# Tuning a nanobody against a fungal calponin-homology domain

The target is a calponin-homology (CH) domain, a compact helical fold, from a fungal protein of uncertain taxonomic placement.

Target sequence: MERRNIQVYEYLCHIGEAKDWLETCIEEEIAPIDKIEQSLRDGVIIAKIARIYEPSSVKKIFQDPRIQYRHSDNINYFLDAIRKIGLPENFHFELTDLYAKKNLPKVIYCIHALGYLLK

The binder is a 123-residue nanobody, numbered sequentially along its chain rather than by an antibody scheme.

Starting sequence: QVQLVETGGGLVQAGGSLRLSCVASGGDFLPLETGWFRQAPGKERDFVAGIDMVDGGAYYQDSVKGRFTISRDNAKNTVYLQMNSLKPEDTAVYYCKAGVYDYDSRRYYPGVWGRGTLVTVSS

The site combines helical target residues, including R41, H71, S72, D73, N76, L95, T96, Y99 and A100, with loop residues such as Y69, R70, E94 and K101. The nanobody meets it with all three of its binding loops, CDR1, CDR2 and CDR3.

All structures and binding effects here come from computation, not experiment. Each trial is compared with the parent, the best design so far.

## E33S

What happens when CDR1 swaps a glutamate for serine? E33S is predicted to be severely damaging. Binder E33 lies against target Y69, R70, H71 and Y99, hydrogen bonding to the backbone of H71 and S72 and to the S72 side chain. With serine, the complex cannot be modelled reliably, probably because such a short side chain falls short of these partners.

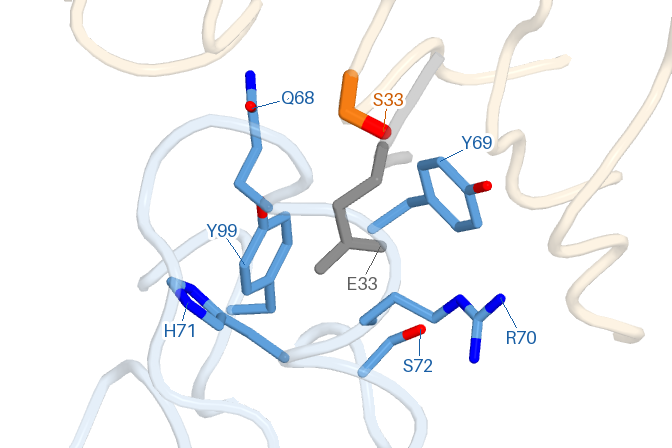
E33S beside target Y69, R70, H71, S72 and Y99, with the old side chain gray, the new one orange and target residues blue. Each close-up shows one of several predicted models, with close polar atoms joined by dashes; the text counts only contacts that most of the models share.

## M53V+Y108T

How do smaller side chains fare in CDR2 and CDR3? M53V+Y108T is predicted to be highly damaging, and no dependable pose emerges. Binder M53 only grazes target Y99, whereas binder Y108 covers target S72, D73, N76 and L95 and hydrogen bonds to D73. Losing the ring is the likelier cause, though the pair cannot prove it.

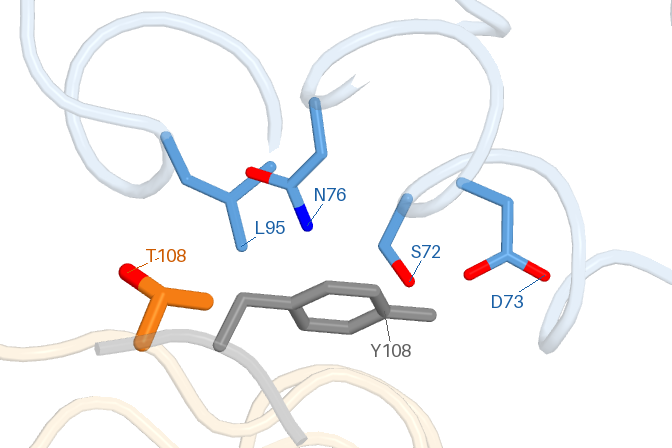
Y108T with target S72, D73, N76 and L95.

## V54I+D55E

What does an extra carbon do at two neighbouring CDR2 positions? V54I+D55E is predicted to be advantageous. Binder I54 rests on target Y99 and A100, as valine did. Binder E55 keeps the salt bridge to target R41, adds one to K101 and hydrogen bonds to Q38.

Elsewhere, binder L32 loses its packing on target L95, and binder E33 its backbone hydrogen bond to target Y99. Glutamate's longer reach plausibly outweighs this, but neither substitution is tested alone. Both carry forward.

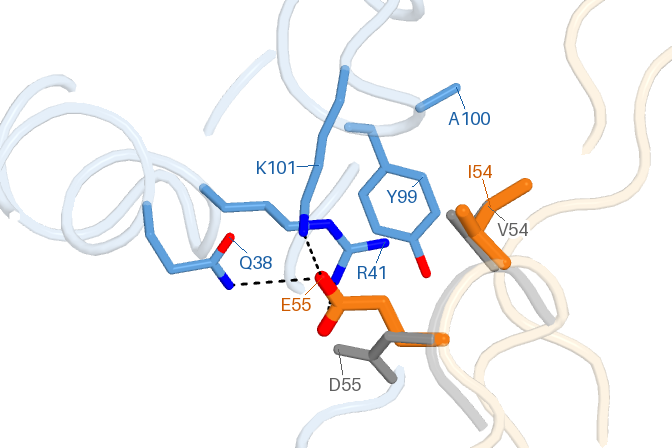
V54I+D55E with target Q38, R41, Y99, A100 and K101.

## Y108L

Can leucine stand in for a CDR3 tyrosine? The prediction for Y108L is severely damaging, with the binder's placement left uncertain. Leucine is hydrophobic, but has neither a flat ring to spread over target S72, N76 and L95 nor a hydroxyl for D73. Greasiness alone seems insufficient here.

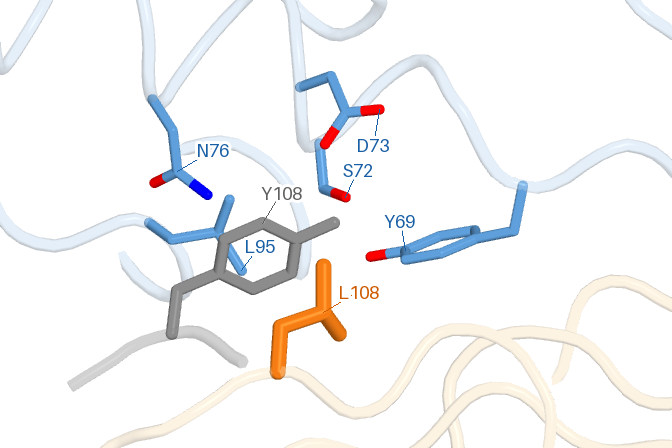
Y108L with target S72, D73, N76 and L95.

## Y101W

What about a larger ring elsewhere in CDR3? Y101W is predicted to be advantageous and joins the parent. The binder's tyrosine hydrogen bonds to target E94 and leans on T96. Tryptophan gives up that bond but lies across E94, L95 and T96, suggesting that broader coverage is worth more at this spot.

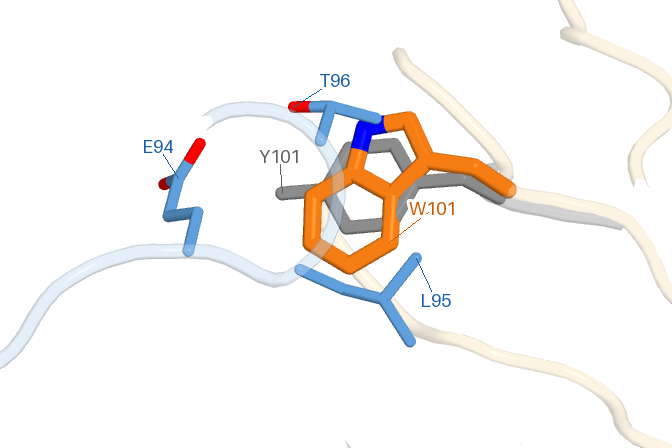
Y101W with target E94, L95 and T96.

## D52E

How does CDR2 take to lengthening another aspartate? D52E is predicted to be strongly damaging. Glutamate keeps the salt bridge to target R41 and the hydrogen bond to Y99, and also presses against Y99.

Binder L32 and E33 gain hydrogen bonds to that target tyrosine, while E33 loses its packing on target S72 and binder E55 its bond to target Q38. The extra length may nudge the interface out of register, but these mixed changes do not explain so large a drop.

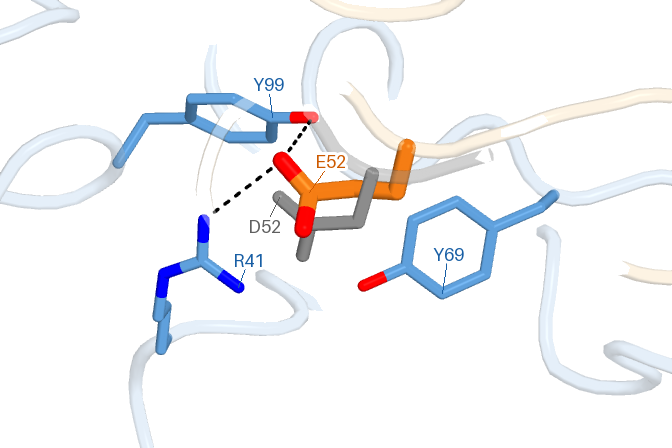
D52E with target R41, Y69 and Y99.

## L32F+W101K

What if CDR1 gains a ring while CDR3 trades one for a charge? L32F+W101K is predicted to be highly damaging and yields no credible complex. In the parent, binder L32 sits on target L95 and Y99, where phenylalanine may be too bulky. Lysine could in principle pair with target E94, but lacks tryptophan's broad face. Either substitution could be responsible.

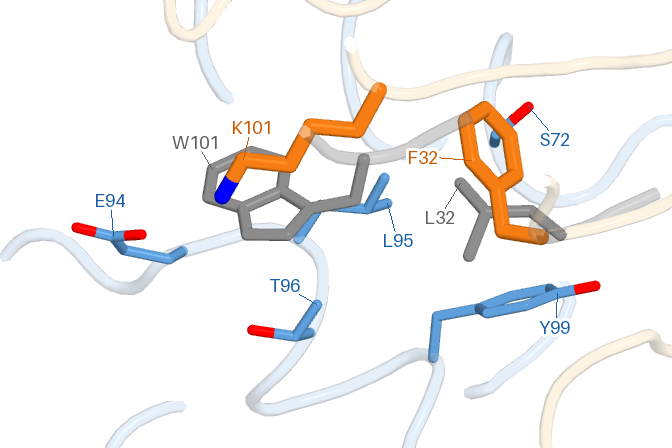
L32F+W101K with target E94, L95, T96 and Y99.

## W101F+R106Y

How does a different arrangement of CDR3 aromatics perform? W101F+R106Y comes out as severely damaging in the prediction, with no well-defined binding mode. Phenylalanine offers less surface to target E94, L95 and T96, and tyrosine cannot replace the salt bridge from binder R106 to E94. Weakening both holds on E94 together may be too much.

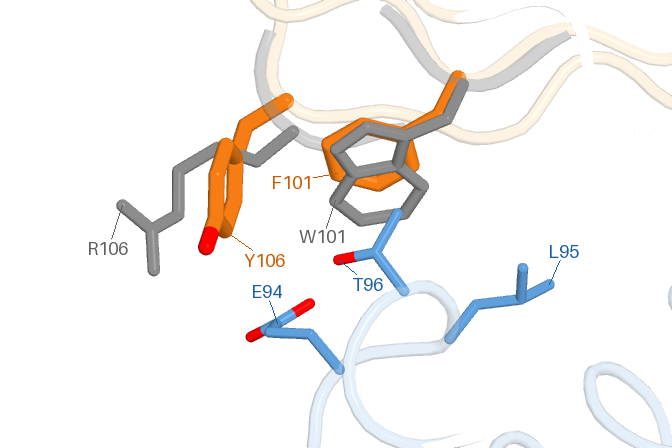
W101F+R106Y with target E94, L95 and T96.

## E33R

What follows from reversing a charge in CDR1? E33R is predicted to be very damaging, and the binder finds no convincing position. Arginine is long, but it donates hydrogen bonds where glutamate accepts them, and brings positive charge near target R70. Together with the serine result, this suggests that the target's H71–S72 backbone needs both reach and an acceptor.

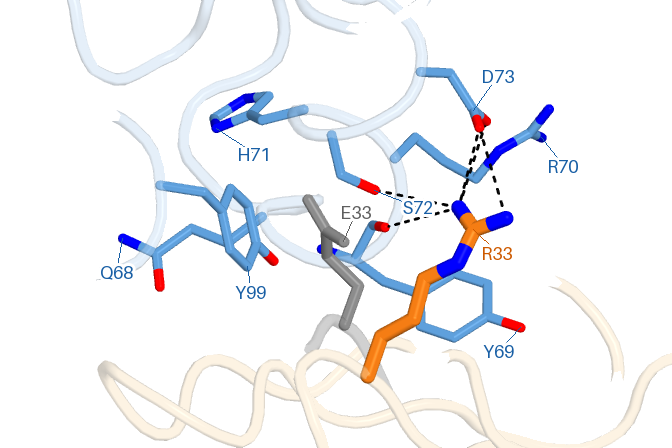
E33R with target Y69, R70, H71, S72 and Y99.

## L32Y+D52S

What comes of enlarging a CDR1 residue and neutralizing one in CDR2? L32Y+D52S is predicted to be severely damaging, leaving no trustworthy pose. Serine cannot form binder D52's salt bridge to target R41, and tyrosine may crowd target L95 and Y99. Their separate effects are unknown.

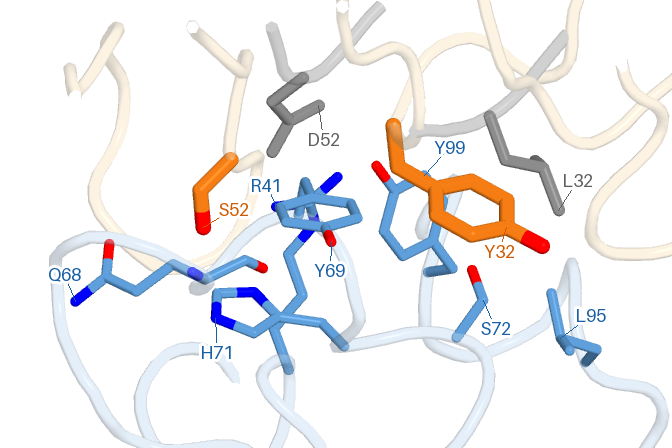
L32Y+D52S, overlaid on the parent's pose, with target R41, S72, L95 and Y99.

## Y108D

How does a short acid behave in place of a CDR3 ring? Y108D is predicted to be damaging, though less so than leucine was. Aspartate hydrogen bonds to target N76 and touches L95, but gives up S72 and D73. Binder E33 also loses its packing on target S72, and binder D52 its hydrogen bond to target Y99. A polar contact may partly make up for the missing tyrosine.

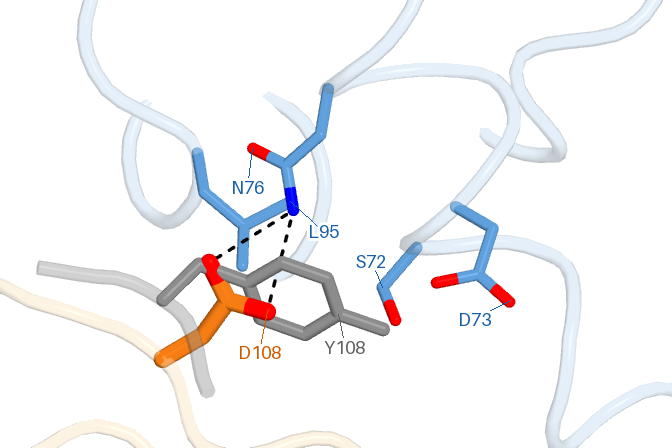
Y108D with target S72, D73, N76 and L95.

## E55W

Can a large aromatic replace a CDR2 acid? E55W is predicted to be highly damaging, with no reliable docking arrangement. Binder E55 forms salt bridges with target R41 and K101 and hydrogen bonds to Q38. This positive patch appears to want a countercharge, which tryptophan cannot supply.

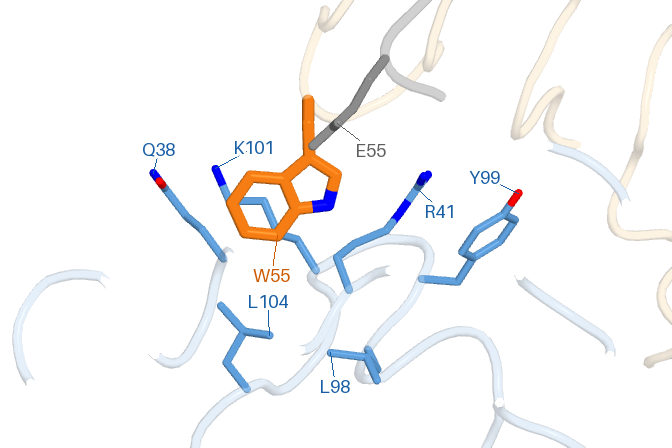
E55W with target Q38, R41 and K101.

## L32Y+W101Y

What do tyrosines in both CDR1 and CDR3 do? The predicted effect of L32Y+W101Y is severely damaging, and the complex is left unresolved. Reverting binder position 101 gives up tryptophan's coverage of target E94, L95 and T96, but earlier parents held a pose with tyrosine there. Suspicion therefore falls on the bulkier residue 32, beside target L95 and Y99.

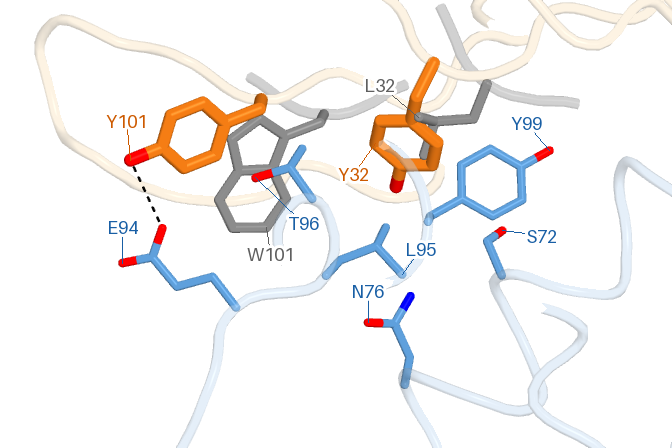
L32Y+W101Y with target E94, L95, T96 and Y99.

## L32P+I54V

What if two hydrophobic contacts shrink? L32P+I54V is predicted to be strongly damaging and produces no convincing pose. Both binder positions lean on target Y99. Valine did so in the starting design, making proline the likelier problem, as it offers less reach and restricts the CDR1 backbone right beside binder E33.

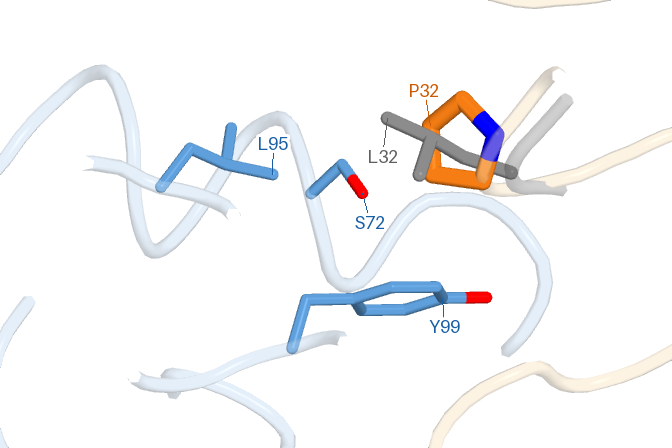
L32P, overlaid on the parent's pose, with target S72, L95 and Y99.

## W101K+Y108I

Can lysine and isoleucine take over from two CDR3 rings? W101K+Y108I is predicted to be very damaging, with no dependable placement on the target. The parent's rings share target L95 and together cover a surface from S72 and D73 to E94 and T96. The narrower replacements probably cannot span it.

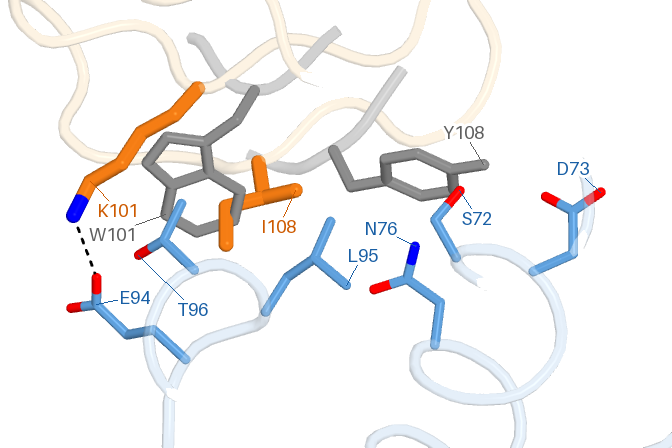
W101K+Y108I with target S72, D73, N76, E94, L95 and T96.

## P110R

What does an arginine do where CDR3 just brushes target D73? P110R is predicted to be severely damaging. It forms a salt bridge to D73, but also sits near the like charge of target R70.

Binder D52 picks up target Q68 and binder Y108 hydrogen bonds to target S72, while binder E33 loses its packing on S72 and its bonds to the H71–S72 backbone. Disturbing that anchor seems to cost more than the new contacts return.

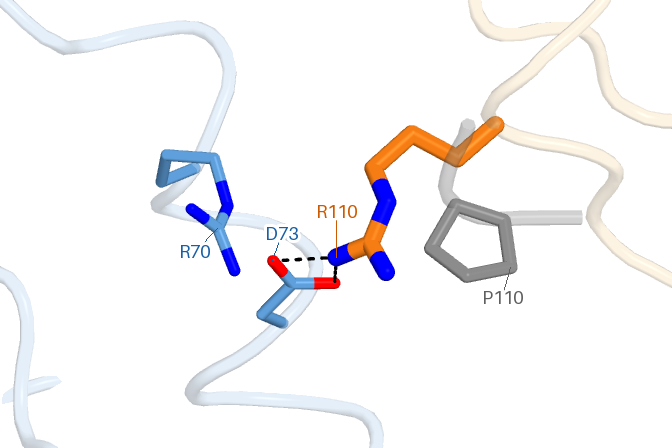
P110R with target R70 and D73.

## D28S+G99H

What happens at two binder positions, in CDR1 and CDR3, that make no steady target contact? D28S+G99H is predicted to be advantageous, and both substitutions are kept. Binder S28 still has no lasting partner, and binder H99 only skims target R70, S72 and D73.

The gains appear elsewhere: the binder's L32 backbone and E33 hydrogen bond to target Y99, and binder Y108 to target S72. Replacing a flexible glycine may steady the loops, but the two substitutions cannot be separated.

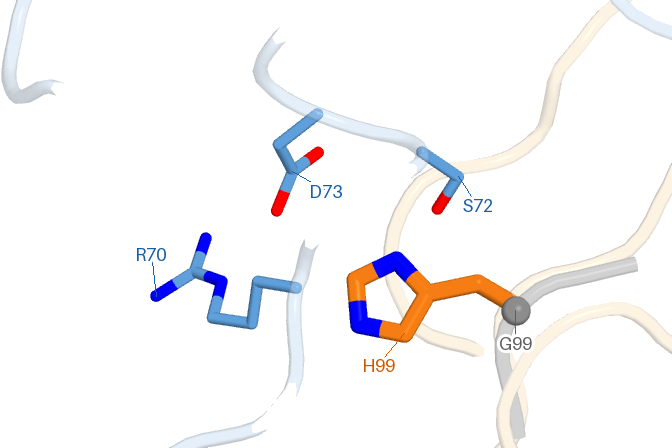
G99H with target R70, S72 and D73.

## What this target wants from a binder

The best design carries D28S+V54I+D55E+G99H+Y101W. It is predicted to be far better than the start, with moderate confidence in the modelled interface.

Final sequence: QVQLVETGGGLVQAGGSLRLSCVASGGSFLPLETGWFRQAPGKERDFVAGIDMIEGGAYYQDSVKGRFTISRDNAKNTVYLQMNSLKPEDTAVYYCKAHVWDYDSRRYYPGVWGRGTLVTVSS

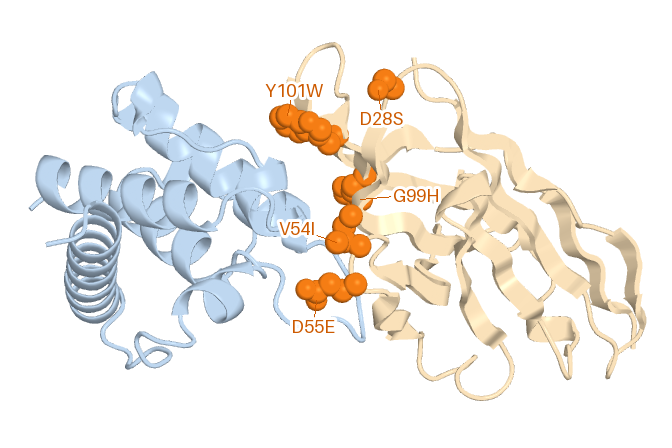
The whole final complex, with the target pale blue, the binder pale orange and side chains that differ from the start as orange spheres.

The predictions favor acids of particular lengths on the binder: glutamate at 33 for the target's H71–S72 backbone, aspartate at 52 for target R41 and Y99, and glutamate at 55 between target R41 and K101. They also favor broad CDR3 rings, with tryptophan at 101 over target E94, L95 and T96, and tyrosine at 108 over target S72, D73, N76 and L95.

With less certainty, since these positions change only in pairs, they favor binder L32 and I54 around target Y99, binder R106 opposite target E94, and the binder's S28 and H99 together. They argue against shortening E33, lengthening D52, removing the charge at 55, replacing either CDR3 ring, or putting arginine near target R70. A new contact appears to be a poor bargain if it loosens the hold of binder E33.